Researcher: A glycine, its backbone unshielded by any side chain, sits in the binding site of our target, a 2Fe-2S iron-sulfur cluster-binding protein from Actinomycetes. The binder is a nanobody, numbered sequentially along its chain.

Target: MTSGAGSPGRSPRPDGPAPHQPAGPPGSGPEVSFARSGLTVPWNDAQESLLELAEACDVPVKWSCRTGVCHTCELALMSGTVNYSPDPVEPPAEGNILICCSKPAGGIVLDL

Starting binder: EVQLVESGGGLVQAGGSLRLSCVASGIILENELIAWYRQPPGNERDWVATIYKEKTLYADSVKGRFTVSRDNAKNTLYLQMNSLEPEDTATYYCWDLWRRIWGQGTLVTVSS

Modeller: That is the target's Gly38, in a strand. Every structure and change in binding here is computed; none is measured.

Researcher: The first step is L97I in the binder's CDR3. Leu97 rests on target Gly38 and makes a backbone hydrogen bond to Thr40. What would you expect?

Modeller: Expect stronger binding, probably. Ile97 covers target Ala35, Gly38 and Leu39, though the Thr40 bond drops out. Branching nearer the backbone seems to fit this patch better. This becomes the running best.

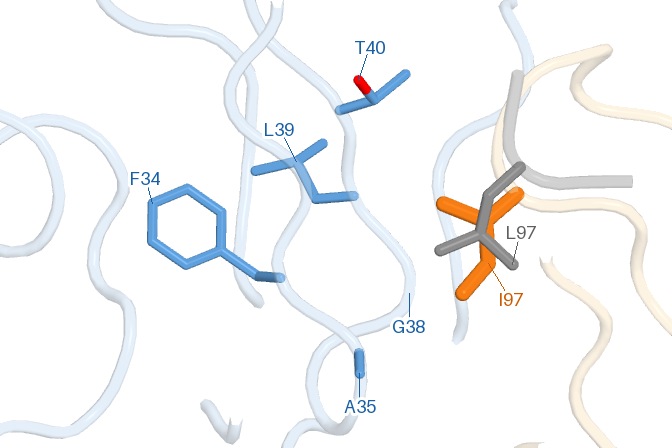
L97I beside target Ala35, Gly38, Leu39 and Thr40, with the old side chain gray, the new one orange and the target blue. Dashes in these pictures mark polar contacts in a single prediction; some don't hold up in repeat predictions, and the text doesn't count them.

Researcher: Next come K55Y in CDR2 and R100I in CDR3. Lys55 lies against target Met78 and hydrogen-bonds to its backbone; Arg100 touches target Gly6 and bonds to Thr40's backbone. Report the expected outcome.

Modeller: Likely greatly impaired relative to the running best. No reliable complex emerges. Isoleucine's side chain cannot donate arginine's hydrogen bond, which may matter, but either edit could be responsible.

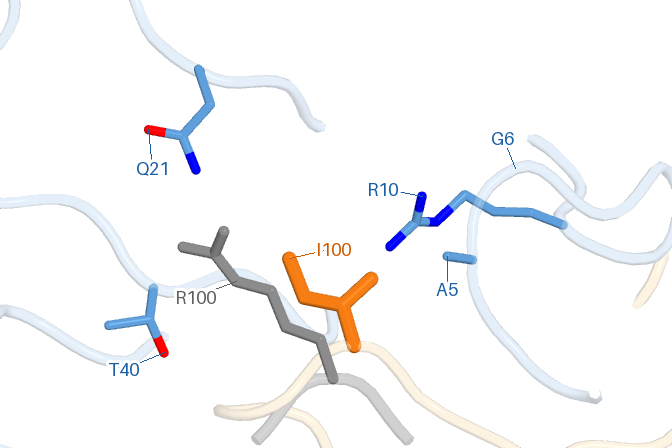
R100I with target Gly6, Arg10, Gln21 and Thr40.

Researcher: In what direction would W98F with R100Q move binding? CDR3's Trp98 hydrogen-bonds to target Ser33 and leans on Thr40, whose backbone Arg100 holds.

Modeller: Upward, the predictions say, and both edits are kept. Phe98 packs against target Ser33 and Val109, while Gln100 bonds to Gly38's backbone and touches Leu39. Binder Leu33 gains target Ala35, Tyr52 gains Val109, and Ile97 recovers its Thr40 bond. The smaller pair may let the loops settle closer, though the credit cannot be divided.

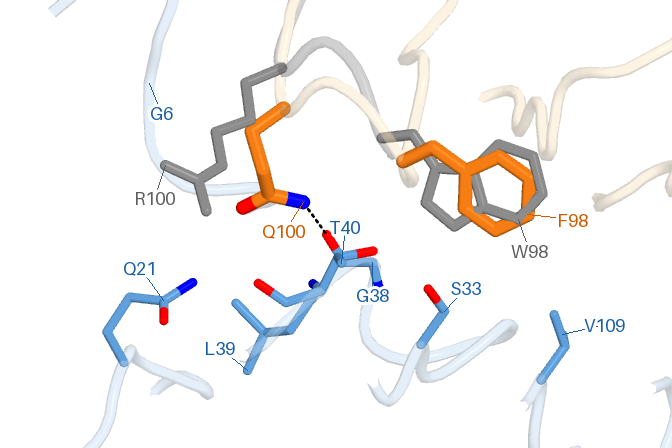
W98F and R100Q with target Ser33, Gly38, Leu39, Thr40 and Val109.

Researcher: Is K53Q with F98H likely to hurt? CDR2's Lys53 only grazes target Ser79, and Phe98 sits on Ser33 and Val109.

Modeller: Yes, it is predicted to hurt. Gln53 has no stable contact, and His98 merely brushes target Ser33, Thr40 and Val109. Binder Leu33 loses Ala35, and Gln100 loses Leu39. A polar ring probably suits valine poorly, although that edit is not isolated.

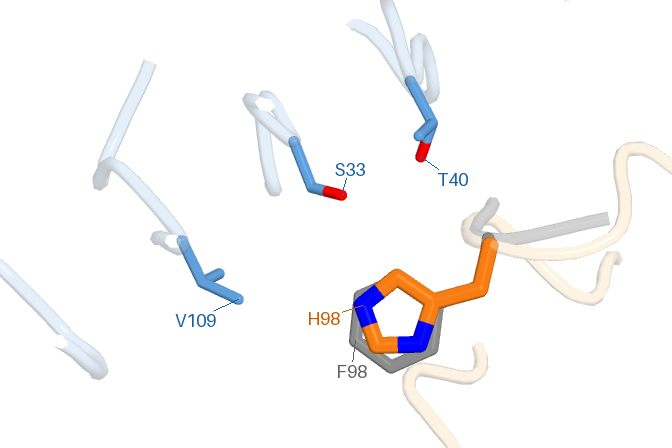
F98H with target Ser33, Thr40 and Val109.

Researcher: What would you expect from Y58R? Tyr58, in CDR2, just skims target Arg36.

Modeller: Expect roughly unchanged binding. The binder shifts its seating, and Arg58 finds no lasting partner. The position appears peripheral, and the running best stands.

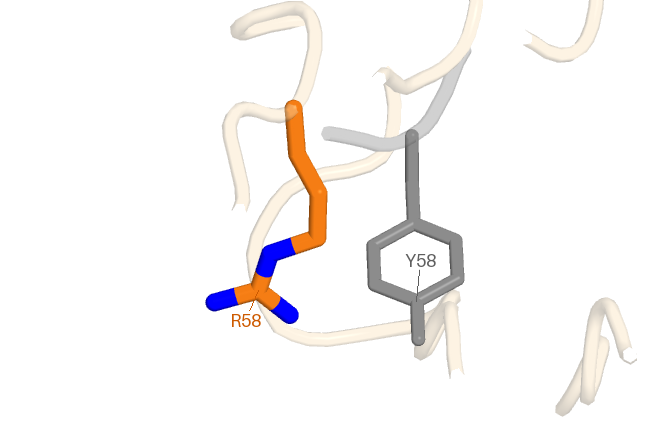
Y58R, with no target residue close enough to draw.

Researcher: Report the expected outcome of E32N with Y52W. CDR1's Glu32 has no regular contact, while CDR2's Tyr52 lies on target Ser79 and Val109.

Modeller: Likely improved, and both edits carry forward. Asn32 also stays clear, but Trp52 extends onto target Met78. Binder Leu57 gains target Arg36, while framework Tyr37 loses hydrogen bonds to the Arg36 and Gly38 backbone. The broader ring plausibly buries more nonpolar surface, but removing Glu32's charge could contribute too.

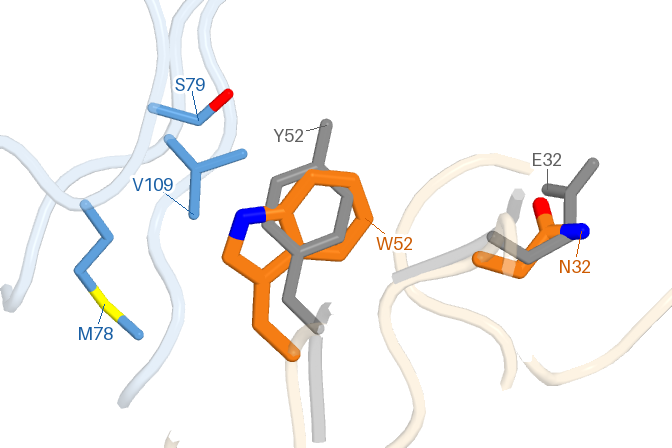
Y52W and E32N, with target Met78, Ser79 and Val109.

Researcher: Which way would I97Y with F98E move binding? Ile97 covers target Ala35, Gly38 and Leu39 and bonds to Thr40; Phe98 covers Ser33 and Val109.

Modeller: Sharply downward in the prediction, with no convincing docked arrangement. Tyrosine may be too bulky for isoleucine's place, and glutamate would bring a charge to a hydrophobic contact.

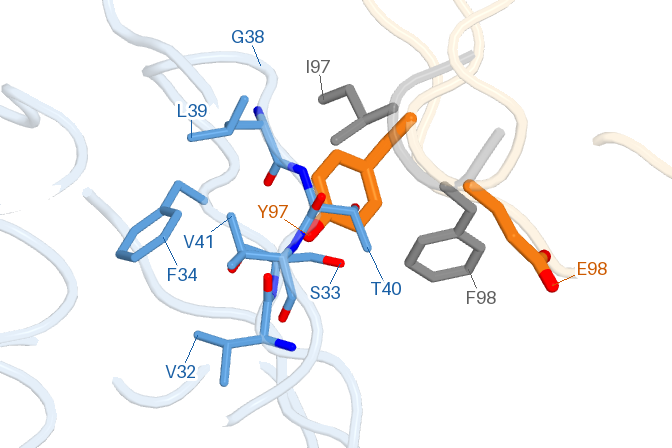
I97Y and F98E laid onto the earlier design's pose, with target Ser33, Gly38, Leu39 and Thr40.

Researcher: Would L57I with F98I hurt? CDR2's Leu57 touches target Arg36, Met78 and Asp111, and Phe98 still meets Ser33 and Val109.

Modeller: Yes, it likely hurts a great deal. Ile57 trades target Met78 for Ala35, and Ile98 only grazes Glu31, Ser33 and Thr40. Binder Leu33 loses Ala35, and Trp47 loses target Pro12. Both residues stay hydrophobic, so shape is the probable problem.

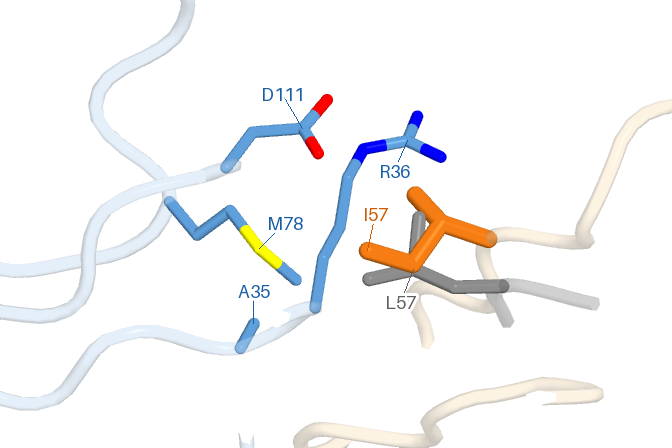
L57I with target Ala35, Arg36, Met78 and Asp111.

Researcher: What would you expect from T50V with Q100N? CDR2's Thr50 packs against target Ala35 and hydrogen-bonds to its backbone. Gln100 bonds to target Gly38 and touches Leu39.

Modeller: Expect much weaker binding; no dependable pose appears. Valine has threonine's shape without its hydroxyl, and asparagine has glutamine's amide with less reach. Either could forfeit a bond to the target's backbone.

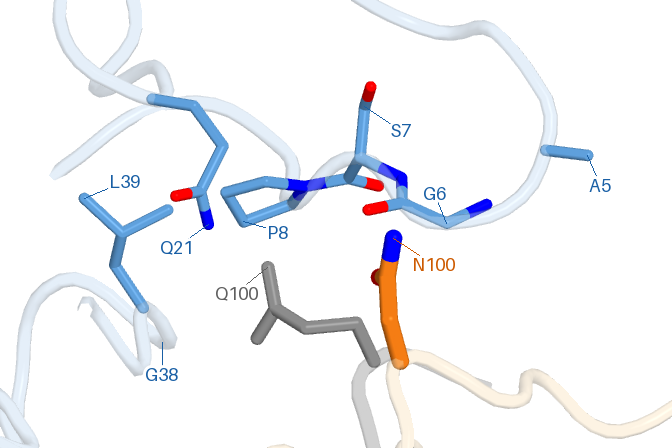
Q100N laid onto the earlier design's pose, with target Pro8, Gly38 and Leu39.

Researcher: Report the expected outcome of K55S with Y58G. Lys55 packs and hydrogen-bonds at target Met78, and Tyr58 skims Arg36.

Modeller: Likely comparable to the running best, which stays. Ser55 hardly reaches target Met78, and Gly58 remains marginal at Arg36. Lysine's hydrogen bond seems dispensable, perhaps because water readily replaces it.

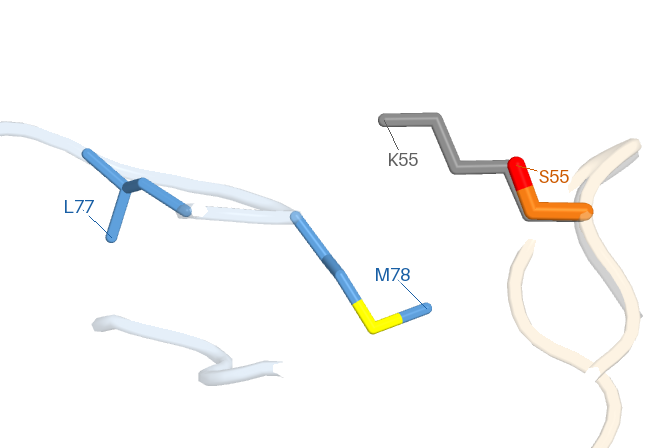
K55S with target Leu77 and Met78.

Researcher: In what direction would L33I with L57N move binding? CDR1's Leu33 bridges target Ala35 and Val109, and Leu57 spans Arg36, Met78 and Asp111.

Modeller: Far downward, as modelled, and the binder has no trustworthy placement. Asparagine puts a polar group where leucine meets methionine, while isoleucine reshapes another hydrophobic contact. Their shares are unknown.

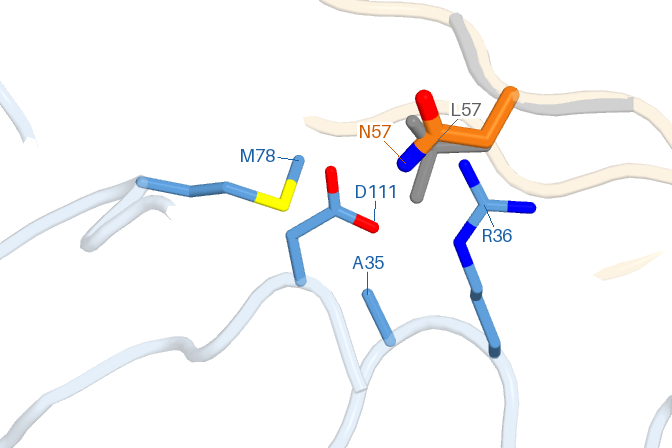
L57N laid onto the earlier design's pose, with target Ala35, Arg36, Met78 and Asp111.

Researcher: Is W95N with I97M likely to hurt? CDR3's Trp95 lies across target Gly6, Ser7, Pro8 and Gly38, hydrogen-bonding to Gly38's backbone. Ile97 covers Ala35, Gly38 and Leu39.

Modeller: Yes, severely, by the prediction, which gives no credible complex. Asparagine cannot supply the indole's broad face, and flexible methionine may fill isoleucine's space less snugly.

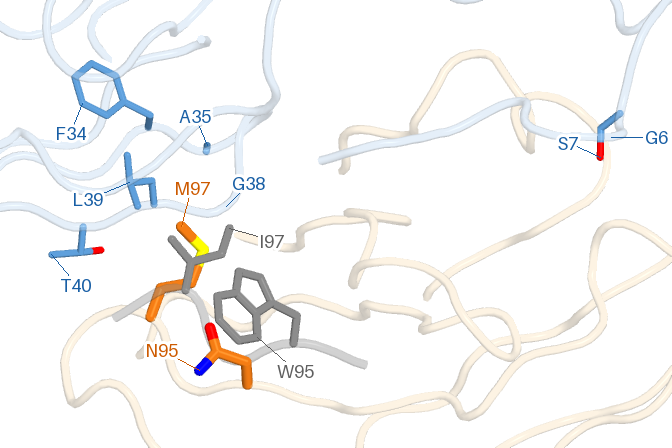
W95N and I97M with target Gly6, Ser7, Ala35, Gly38 and Leu39.

Researcher: What would you expect from W95F with I97L, replacing those same residues around target Gly38?

Modeller: Expect much weaker binding, likely. The pose moves. Phe95 retains only packing on target Gly38, having no ring NH to donate, and Leu97 misses Leu39. Binder Tyr37 regains its bonds to target Arg36 and Gly38 but loses Gly9; Leu33 loses Ala35, and Glu44 no longer packs on Arg10. Thinner coverage may explain the decline.

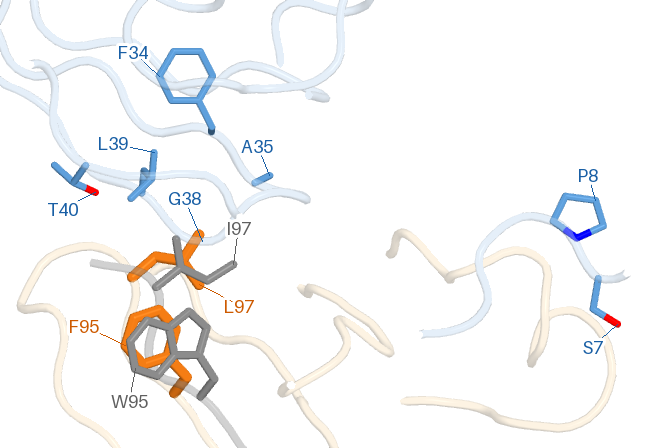
W95F and I97L with target Ser7, Pro8, Ala35, Gly38 and Leu39.

Researcher: Report the expected outcome of I97L alone, where Ile97 touches target Ala35, Gly38, Leu39 and Thr40.

Modeller: Likely heavily impaired. Leu97 keeps the other contacts but loses target Leu39. Binder Phe98 leaves Ser33, and Gln100 loses its Gly38 bond, suggesting that isoleucine also positions its neighbours. Since this edit alone costs so much, the previous step cannot establish the cost of W95F.

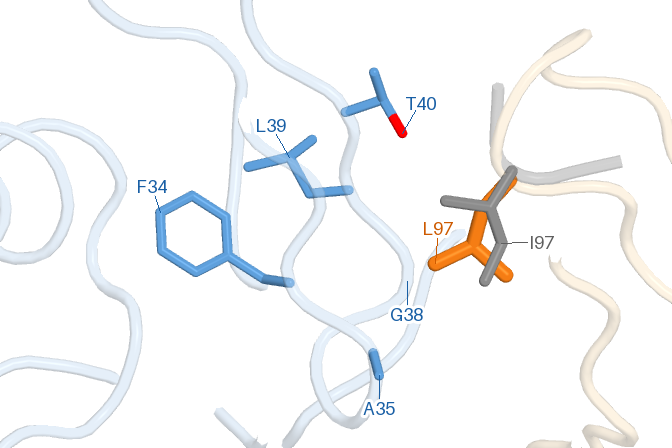
I97L with target Ala35, Gly38, Leu39 and Thr40.

Researcher: Which way would T50F with Q100H move binding? Thr50 bonds to the target's backbone at Ala35, and Gln100 at Gly38.

Modeller: Steeply downward, in the model, with no well-defined pose. Phenylalanine adds bulk and removes the hydroxyl, while histidine may not reproduce glutamine's bonding geometry. Either could be at fault.

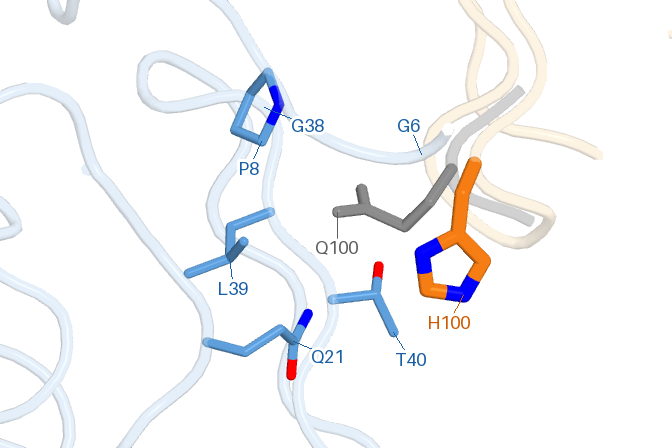
Q100H laid onto the earlier design's pose, with target Pro8, Gly38, Leu39 and Thr40.

Researcher: Would K55W with L57R hurt? Lys55 and Leu57 both touch target Met78, and Leu57 also meets Arg36 and Asp111.

Modeller: Yes, it likely does. Trp55 packs on target Met78 without the hydrogen bond. Arg57 forms a salt bridge with Asp111, but leaves Met78 and approaches the like-charged Arg36; binder Tyr37 also loses Gly9. Repulsion and lost packing may outweigh the new charge pair.

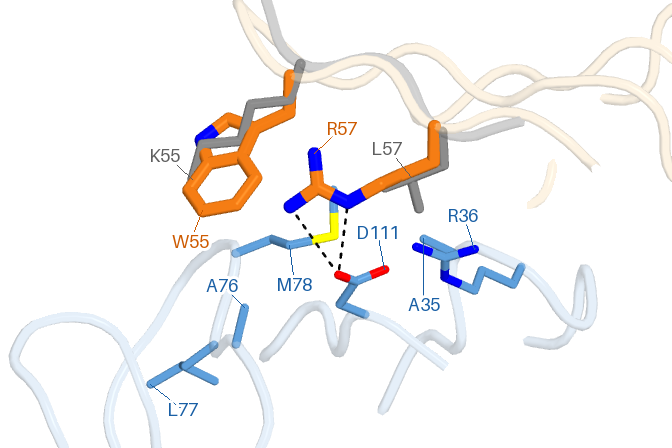
K55W and L57R with target Arg36, Met78 and Asp111.

Researcher: What would you expect from L33I with I97V? Leu33 touches target Ala35 and Val109; Ile97 packs on Ala35, Gly38 and Leu39.

Modeller: Expect weaker binding, likely. Both new residues lose target Ala35 while keeping their other contacts. Binder Trp52 gains a hydrogen bond to Ser79, but Phe98 loses Val109. Shorter reach probably leaves the alanine poorly covered.

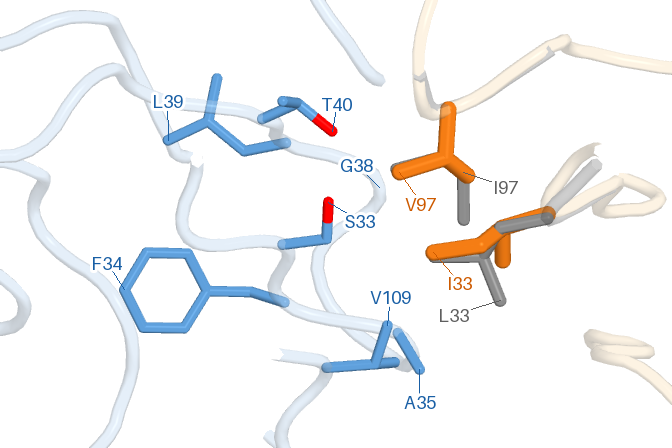
L33I and I97V with target Ala35, Gly38, Leu39 and Val109.

Researcher: Report the expected outcome of F98L. Phe98 rests against target Ser33 and Val109.

Modeller: Likely impaired. Leu98 only brushes target Ser33 and Thr40. Binder Trp95 loses target Gly6, and Trp102 loses a hydrogen bond to Ser7's backbone. Phenylalanine's flat, nonpolar ring apparently spans a gap that leucine cannot.

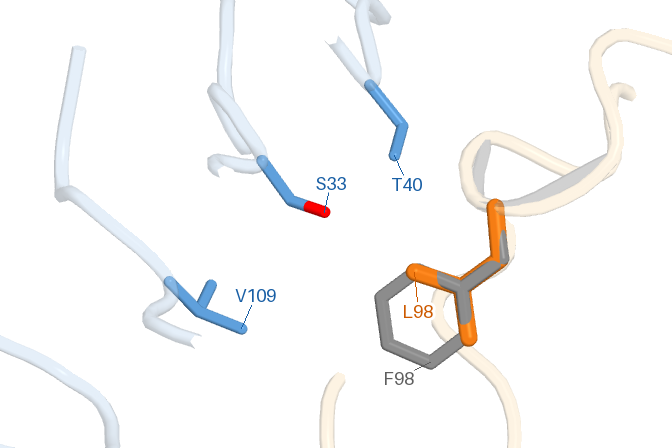
F98L with target Ser33, Thr40 and Val109.

Researcher: In what direction, if any, would Y58F move binding? Tyr58 has only its glancing contact with target Arg36.

Modeller: Predicted binding stays put, so the running best remains. Phe58 is equally marginal, consistent with a position at the rim. Binder Glu44 loses its salt bridge to target Arg10, a change the local contacts do not explain.

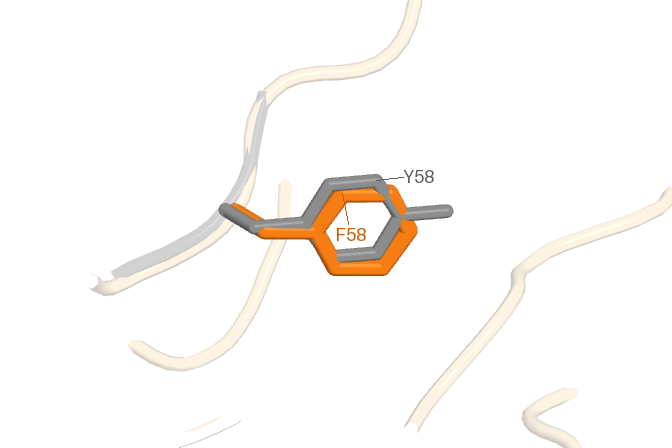
Y58F, with no target residue near enough to show.

Researcher: Which design comes out best overall?

Modeller: The one carrying E32N, Y52W, L97I, W98F and R100Q. Its modelled interface is confident, and it is predicted to bind far better than the start.

Final binder: EVQLVESGGGLVQAGGSLRLSCVASGIILENNLIAWYRQPPGNERDWVATIWKEKTLYADSVKGRFTVSRDNAKNTLYLQMNSLEPEDTATYYCWDIFRQIWGQGTLVTVSS

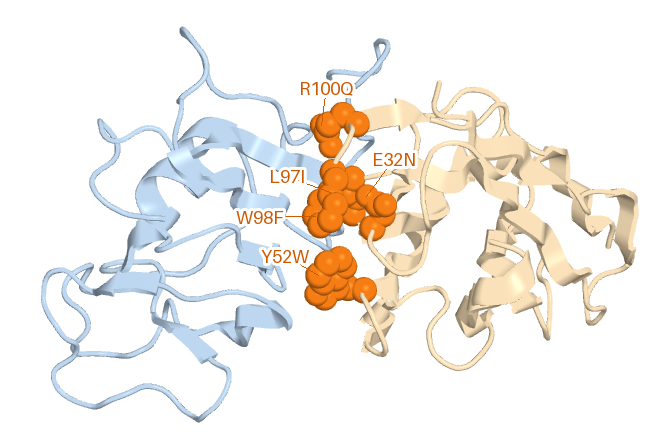
The whole final complex, with the target pale blue, the binder pale orange and the side chains that differ from the start as orange spheres.

Researcher: What does this target want from a binder?

Modeller: The predictions favor closely fitted hydrophobic side chains, with hydrogen bonds to the target's exposed backbone. The clearest preferences are binder Ile97, branched near its backbone over target Ala35, Gly38 and Leu39, and Phe98, a nonpolar ring against Ser33 and Val109. Leucine falls short at both.

With less certainty, since their edits come in pairs, they favor the binder's large Trp52 and uncharged Leu57 around target Met78, and Leu33 between Ala35 and Val109. Binder Thr50, Trp95 and Gln100 provide donors that reach the backbone of target Ala35 or Gly38. Framework Glu44 and Asp46 pair with target Arg10, though no edit tests them directly.

Binder position 58 looks tolerant, and 55 accepts serine. Avoid polar or charged replacements at the hydrophobic contacts, positive charge beside target Arg36, shortened or missing donors, and the assumption that leucine and isoleucine are interchangeable.